Designing a minibinder for the ADP-ribose pyrophosphatase YjhB

The target is YjhB, a NUDIX-family ADP-ribose pyrophosphatase from Marinilabiliaceae.

Target sequence: MYKIFFKERVLLLTNQIDSVLTPDFSAIHKLGSEGELKKFIQDFLSHESHKEAYIYHHNEVELFRRLKKHFKYIPAAGGLVWDRNKKKFLGLHRRGCNDLPKGKLEKGETFETAAIREVSEECNIGHLQILRPLKSTFHIYHLNNLPILKETKWFEMIYHGEKAPSPQKEEDINQVKWIGPENIESFLENTYPSIKDLIKISFDNFAKFKI

Starting binder: MSDDKDADVYFSDNGNYLFINLSGLSPSAKEEVLKQLKEYFKKGGDDDDDDAFFQLAKIVKKQLKKAKKK

Predicted structure:
Amino acid sequence: MYKIFFKERVLLLTNQIDSVLTPDFSAIHKLGSEGELKKFIQDFLSHESHKEAYIYHHNEVELFRRLKKHFKYIPAAGGLVWDRNKKKFLGLHRRGCNDLPKGKLEKGETFETAAIREVSEECNIGHLQILRPLKSTFHIYHLNNLPILKETKWFEMIYHGEKAPSPQKEEDINQVKWIGPENIESFLENTYPSIKDLIKISFDNFAKFKI
Amino acid sequence: MSDDKDADVYFSDNGNYLFINLSGLSPSAKEEVLKQLKEYFKKGGDDDDDDAFFQLAKIVKKQLKKAKKK
């Protein structure tokens, strides 16, 4: 399933509507022609009242490939970074919102390399080890009336260093801190829907901070 | 309805839903519509069920019309 955020609204691409559909849905499209898909996307983007919209296709990968053609695609990477004891993860505050360290790929970078670089730059740390890939997050925004689809590929990491993480001042990051059971609720209260979703999915098997 | 902005339900020429707005339905009507949609898609929504999808759309449209009636 692909969950694509547009502000507080969501577009879901799925072959399992029967298991995920909620009463809050506003629109459903059974994937047909490219013209019908284009029209559905345009209608979703132009109607703020449509909070939860769905596209059905038996092949979710093919559906995403077809959807992506209607956007400018921007790849990004970031990290869900644990402290040495795997008790807290690294959060930051940027432009009035809580977030995880992430940024756009540079030319020729892999997602892994970009994730390490962005965490290192934004948090002023080294000694990062990738543990595993996590699910991507997806969101839509407009730049000069151009619809952008941003994919952020996330990696679970562990920080082995001793240096306290600190904000990269040039990036409008005003705070970097460890998020644990004592402050996770306040962190989630003021973050993006895609970050809330990532954290909930990533912790389903571990029940919030049972580690 | 040539305008994409009309109403609470819009169909494409082949009977696919483009939009459903359920905000005007009672909780029980919403739950019934949701149940019928889930049953349709549980079968994978193959070609033999296209008439069923179109008929479901008509039921939803009728329910939305009733909800707006004064």

Every structure and binding outcome here comes from computation, not from experiment.

1. Problem: With the starting binder as template, what does K5→R + L34→K + D46→Y do? Binder L34 rests on target L21, T22, P23 and F25, D46 grazes target K30, and K5 has no steady partner. Solution: The mutant is predicted to be harmful, and no reliable pose emerges. A charged lysine probably suits that largely nonpolar patch poorly, though the substitutions are not separated.

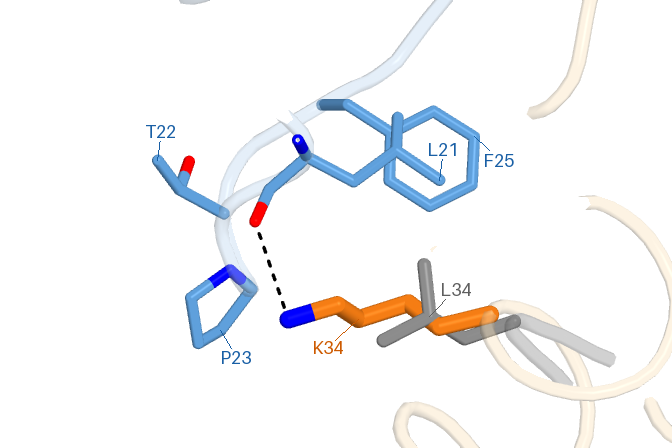
L34→K beside target L21, T22, P23 and F25, with the old side chain gray, the new one orange and target residues blue. In every panel, a dashed line is a polar contact in that particular model; the description keeps to bonds found in a majority of the models.

2. Problem: Binder F19 lies against target A27, D43 and H50, while D46 skims target K30. How does F19→L + D46→K fare? Solution: It is predicted to be harmless, and the template stays. L19 keeps only H50 and K46 has no lasting contact, suggesting that the aromatic ring is dispensable.

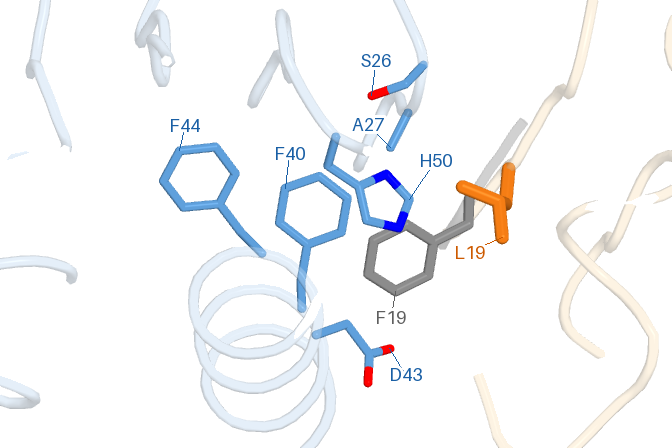
F19→L near target A27, D43 and H50.

3. Problem: What about L18→I + F19→L + K70→Q? Binder L18 brushes target A27 and I28, F19 meets target A27, D43 and H50, and K70 has no steady contact. Solution: This mutant is expected to help and becomes the template. I18 pairs its backbone with target I28, L19 rests on target A27, and binder N16 gains packing against target K30. Isoleucine, hydrophobic and β-branched, may steady the strand, but its share is not isolated.

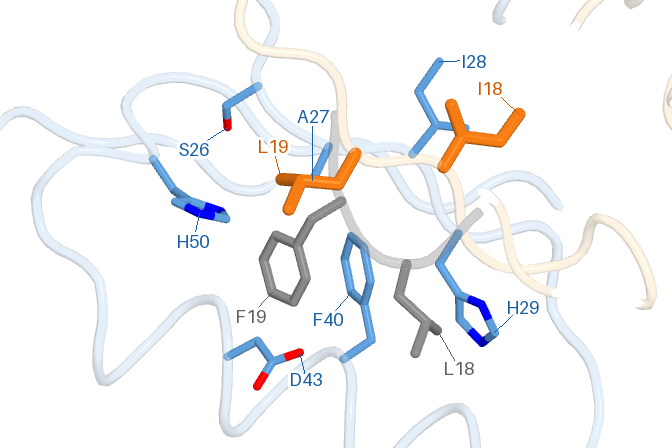
F19→L + L18→I near target A27, I28 and H29.

4. Problem: Binder Y17 contacts target F40 and hydrogen-bonds to target D43, while F41 sits among target I17, I28, K30 and Y56. What follows from Y17→L + F41→Y? Solution: The pair is predicted to be very helpful, and both enter the template. L17 keeps only F40, Y41 keeps all but K30, and binder I20 gains packing on target S26 as N16 loses its packing on K30. These changes do not readily explain so large a gain.

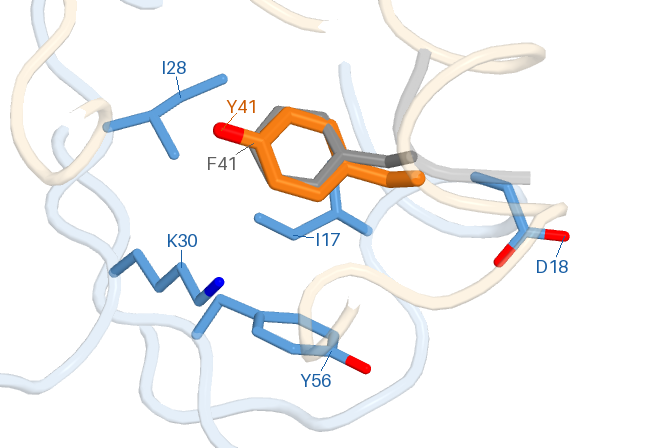
F41→Y among target I17, I28, K30 and Y56.

5. Problem: What is the effect of Y41→F + K69→A? Binder Y41 touches target I17, I28 and Y56, and K69 has no regular partner. Solution: It is expected to hurt badly. F41 keeps the same neighbours, although binder I20 loses its packing on target S26. The missing hydroxyl may matter in this template, but no hydrogen bond accounts for it.

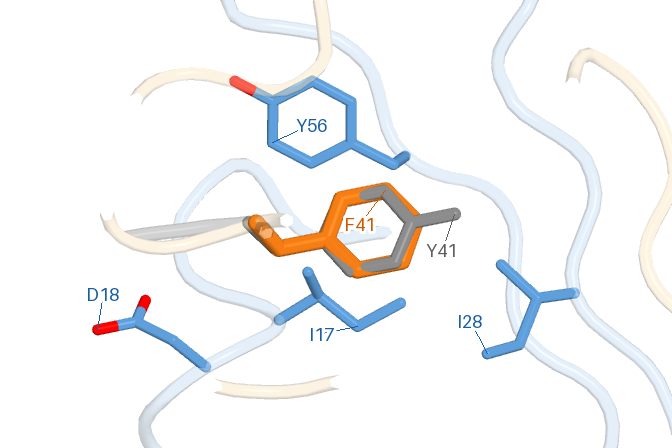
Y41→F beside target I17, I28 and Y56.

6. Problem: Binder N16 hydrogen-bonds to target H29, K30 and E36, and Y41 leans on target I17, I28 and Y56. How does N16→T + Y41→F compare? Solution: The prediction is that it is very harmful. T16 keeps only the E36 bond, F41 retains its partners, and binder I20 again loses packing on target S26. Sharing Y41→F with the previous mutant, it casts suspicion on that substitution in this template.

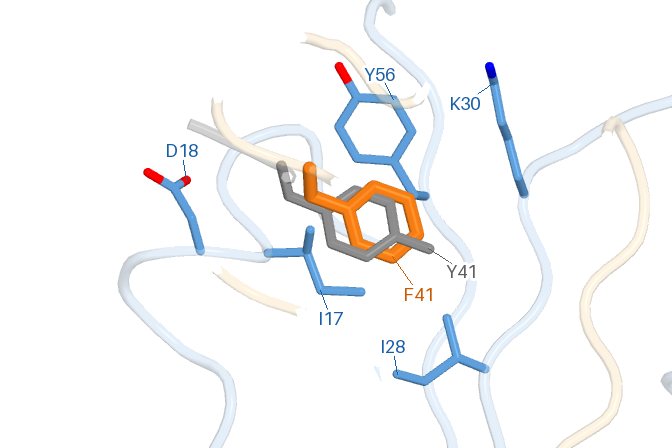
Y41→F near target I17, I28, K30 and Y56.

7. Problem: What happens with I18→R + K30→Q + L34→N? Binder I18 pairs with the backbone of target I28, binder K30 touches target P23, and L34 covers target L21, T22, P23 and F25. Solution: The mutant is predicted to be very harmful, with no dependable pose. Polar replacements for both hydrophobic residues plausibly undermine the strand and helix contacts together.

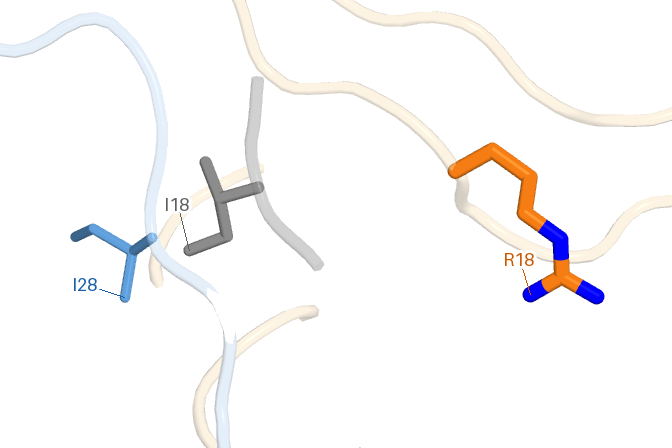
I18→R near target I28, with the mutant laid onto the earlier pose.

8. Problem: Binder N16 bonds to target H29, K30 and E36, L19 rests on target A27, and Y41 on target I17, I28 and Y56. What does N16→D + L19→E + Y41→M give? Solution: It is expected to hurt greatly, and the binder docks differently. D16 loses its contacts, E19 moves to target H29 and F40, and M41 to target D18. Repulsion between D16 and target E36 may contribute.

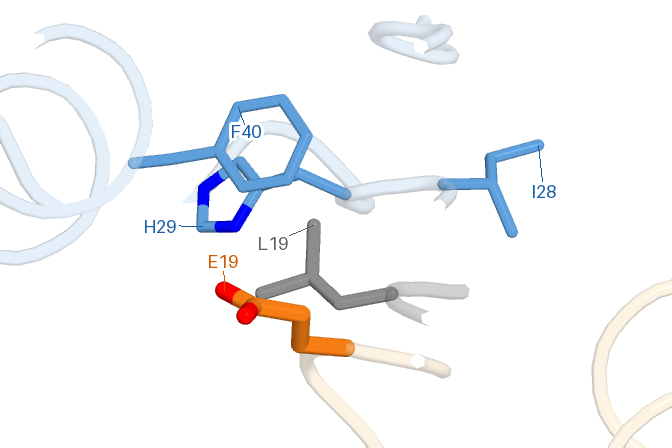
L19→E near target I28, H29 and F40, with the old binder laid onto the new pose.

9. Problem: How does Y41→F + G44→Y + D47→S fare? Binder Y41 contacts target I17, I28 and Y56, G44 grazes that Y56, and D47 makes a backbone hydrogen bond to target K30. Solution: It is predicted to be helpful, and all three join the template. F41 adds target K30 to its partners, Y44 and S47 make backbone bonds to it, and binder Y40 bonds to it too. Binder D46 gains a bond to target Y56. This network may offset the earlier apparent cost of phenylalanine at 41.

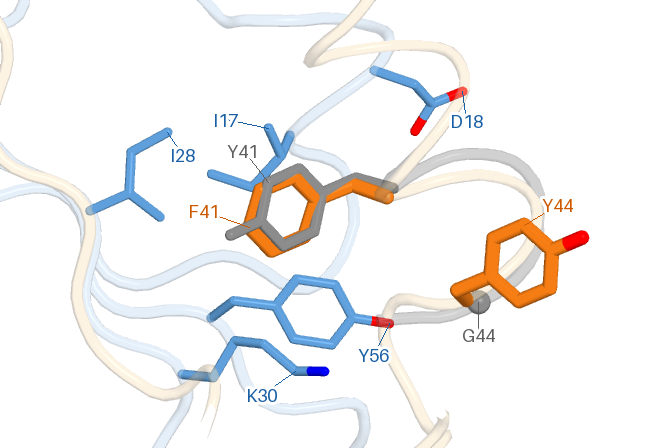
Y41→F + G44→Y near target I28, K30 and Y56.

10. Problem: Binder L34 spans target L21, T22, P23 and F25, whereas S2 and Q55 have no steady contacts. What does S2→L + L34→A + Q55→K do? Solution: It is expected to hurt severely. A34 reaches only P23, and binder Y40 loses its bond to target K30. Alanine seems too small for the patch, despite new packing by binder L22, E31 and L37.

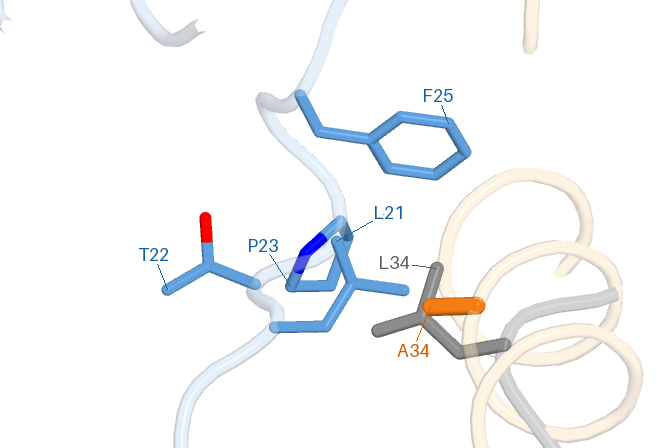
L34→A against target L21, T22, P23 and F25.

11. Problem: And N14→K + L34→A? Binder N14 hydrogen-bonds to target E36, and L34 lies across target L21 to P23 and F25. Solution: This pair is predicted to be very harmful. K14 only skims E36, and A34 hardly reaches the patch. Lost hydrophobic packing is again a likely cause.

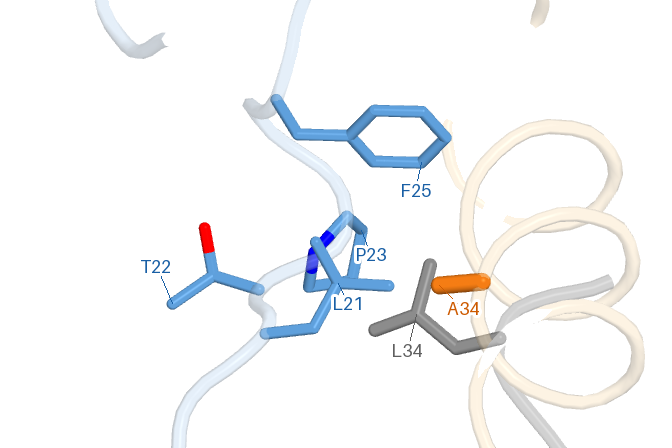
L34→A facing target L21, T22, P23 and F25.

12. Problem: Binder N14 and N16 both bond to target E36, N16 also to target H29 and K30, and K43 has no stable partner. What comes of N14→K + N16→T + K43→E? Solution: The mutant is predicted to be harmless, leaving the template unchanged. K14 just brushes E36, but T16 preserves the bonds of N16 and adds packing on E36. That N14→K is tolerated here points toward L34→A in the previous mutant.

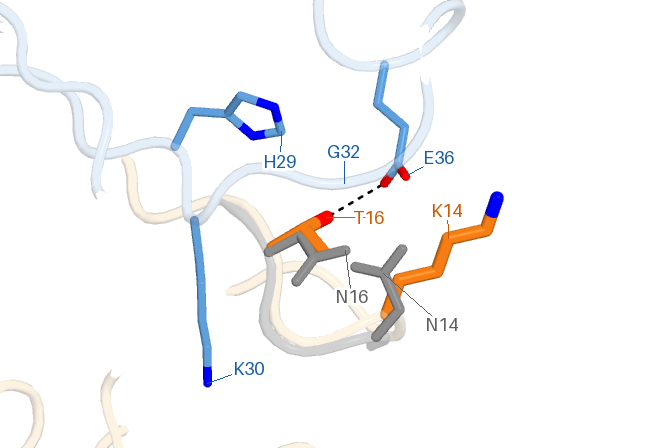
N16→T + N14→K near target H29, K30, G32 and E36.

13. Problem: What does I18→T + Y40→F change? Binder I18 pairs with the backbone of target I28, and Y40 hydrogen-bonds to target K30. Solution: It is expected to hurt considerably, and the pose shifts. T18 loses the pairing, binder F40 has no steady contact, and binder N14 and N16 lose bonds. Either a more polar strand or the missing tyrosine hydroxyl could be responsible.

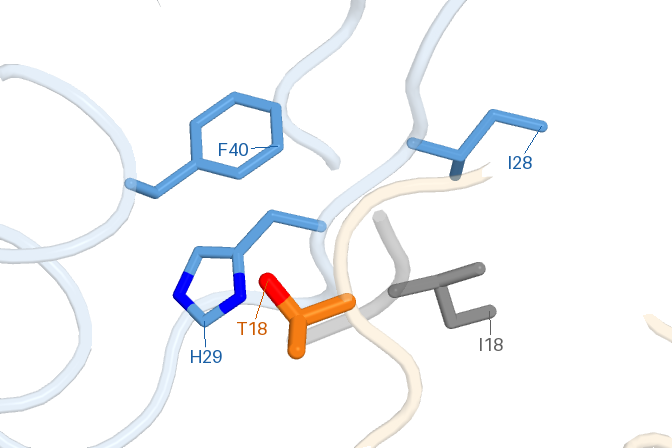
I18→T near target I28, H29 and F40, with the old binder laid onto the new pose.

14. Problem: Binder N16 bonds to target H29, K30 and E36, while K69 makes no lasting contact. How does N16→T + K69→A compare? Solution: Predicted to be harmless, it leaves the template in place. T16 keeps those bonds, probably because they rely on the backbone and a small polar side chain. Both substitutions being tolerated here strengthens the case against Y41→F in mutants 5 and 6.

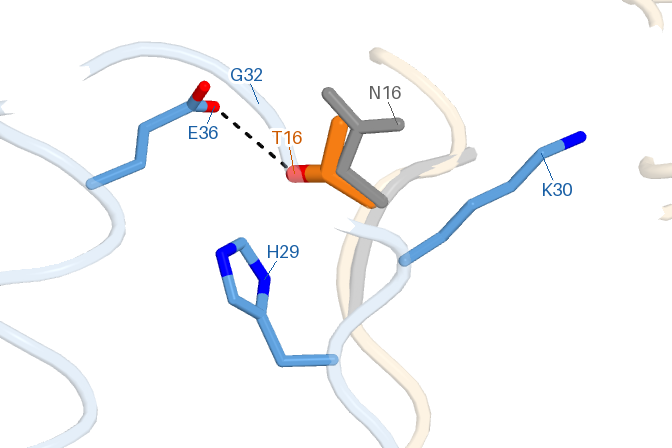
N16→T beside target H29, K30, G32 and E36.

15. Problem: What about V9→L + N16→T + L34→A? Binder V9 has no steady target partner, N16 bonds to target H29, K30 and E36, and L34 covers target L21, T22, P23 and F25. Solution: The combination is predicted to be very harmful. T16 holds its bonds, while A34 touches only P23. The shortened side chain at 34 is the likeliest cause, though V9→L is untested alone.

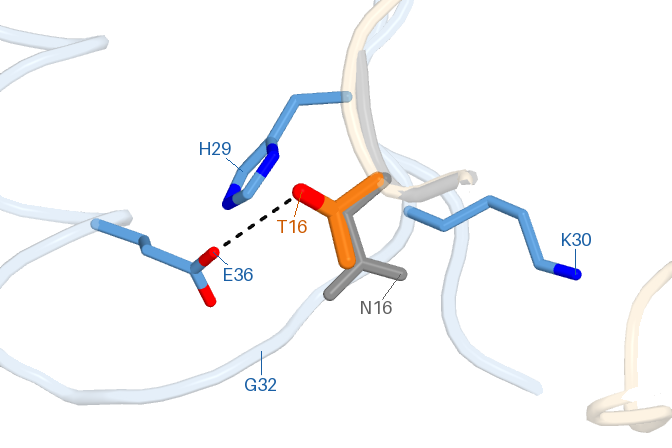
N16→T near target H29, K30 and E36.

16. Problem: Binder L37 sits on target L21 and F25, N16 bonds to target H29, K30 and E36, and Q55 has no regular contact. What does N16→T + L37→A + Q55→K do? Solution: It is expected to hurt badly. A37 only grazes target L21 and I28, T16 keeps just E36, and binder K30 leaves target P23. Since N16→T can be tolerated, lost bulk at 37 is the leading suspect.

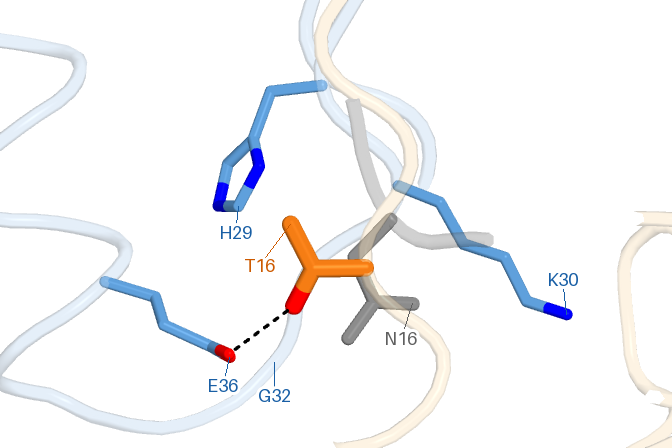
N16→T with target H29, K30, G32 and E36.

17. Problem: How does N16→T + I20→N fare? Binder N16 bonds to target H29, K30 and E36, while I20 rests on target F25 and pairs with the backbone of target S26. Solution: The prediction is that it is very harmful. N20 loses both contacts, binder I18 unpairs from target I28, and T16 moves onto target A27, H29 and F40. A hydrophobic residue at 20 probably holds the strand in register.

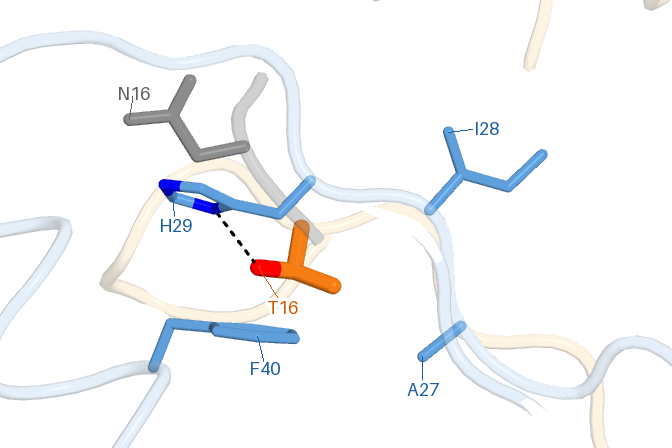
N16→T near target A27, H29 and F40, with the old binder laid onto the new pose.

18. Problem: Binder I20 meets target F25 and S26, L34 covers target L21 to P23 and F25, and D46 contacts target Y56 and H58. What follows from I20→K + L34→A + D46→N? Solution: It is expected to hurt greatly. K20 instead forms a salt bridge with target D43, A34 keeps only F25, N46 retains just its Y56 bond, and binder N16 loses its backbone bonds. The salt bridge apparently cannot repay the lost packing and pairing.

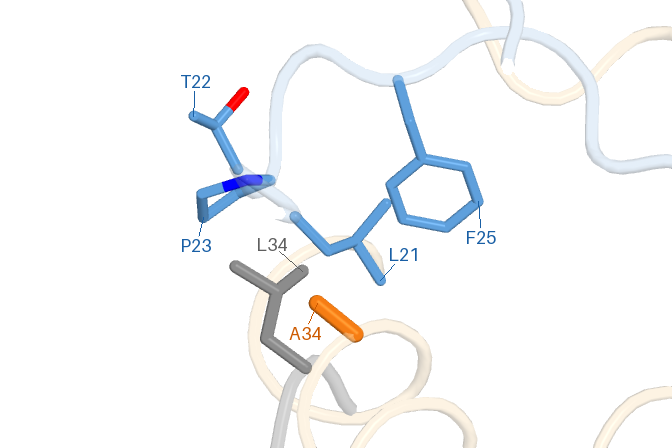
L34→A beside target L21, T22, P23 and F25.

The best design is mutant 9, which differs from the start by Y17→L + L18→I + F19→L + G44→Y + D47→S + K70→Q. It is predicted to bind far better, with a confidently modelled interface.

Final sequence: MSDDKDADVYFSDNGNLILINLSGLSPSAKEEVLKQLKEYFKKYGDSDDDDAFFQLAKIVKKQLKKAKKQ

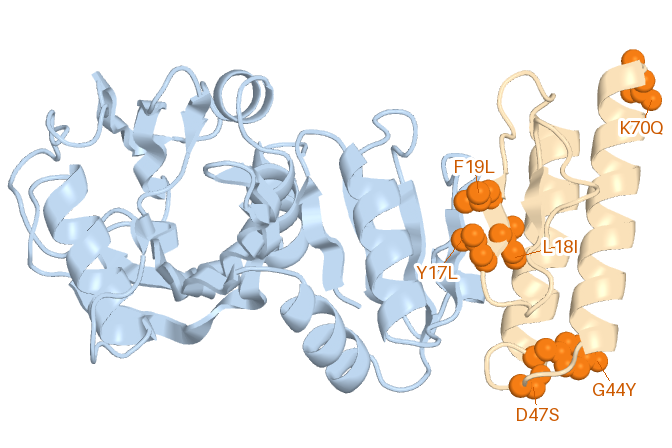
The final complex, with the target pale blue, the binder pale orange and side chains that differ from the start as orange spheres.

The predictions favor a binder that pairs its backbone with target S26, I28 and K30, using isoleucines at binder 18 and 20, leucines at 17 and 19, and asparagine or threonine at 16. On the helix, they favor leucines at 34 and 37 over the target patch around L21 and F25, and an aromatic residue at 41 against target I17, I28 and Y56. Tyrosine at 41 is preferred with G44 and D47, while phenylalanine serves alongside Y44 and S47. Hydrogen bonds from binder Y40, Y44 and S47 to target K30 complete the modelled site. The predictions disfavor mutants with polar or charged residues at binder 18, 20 or 34, or alanine at 34 or 37, although each of these was tried only with other substitutions.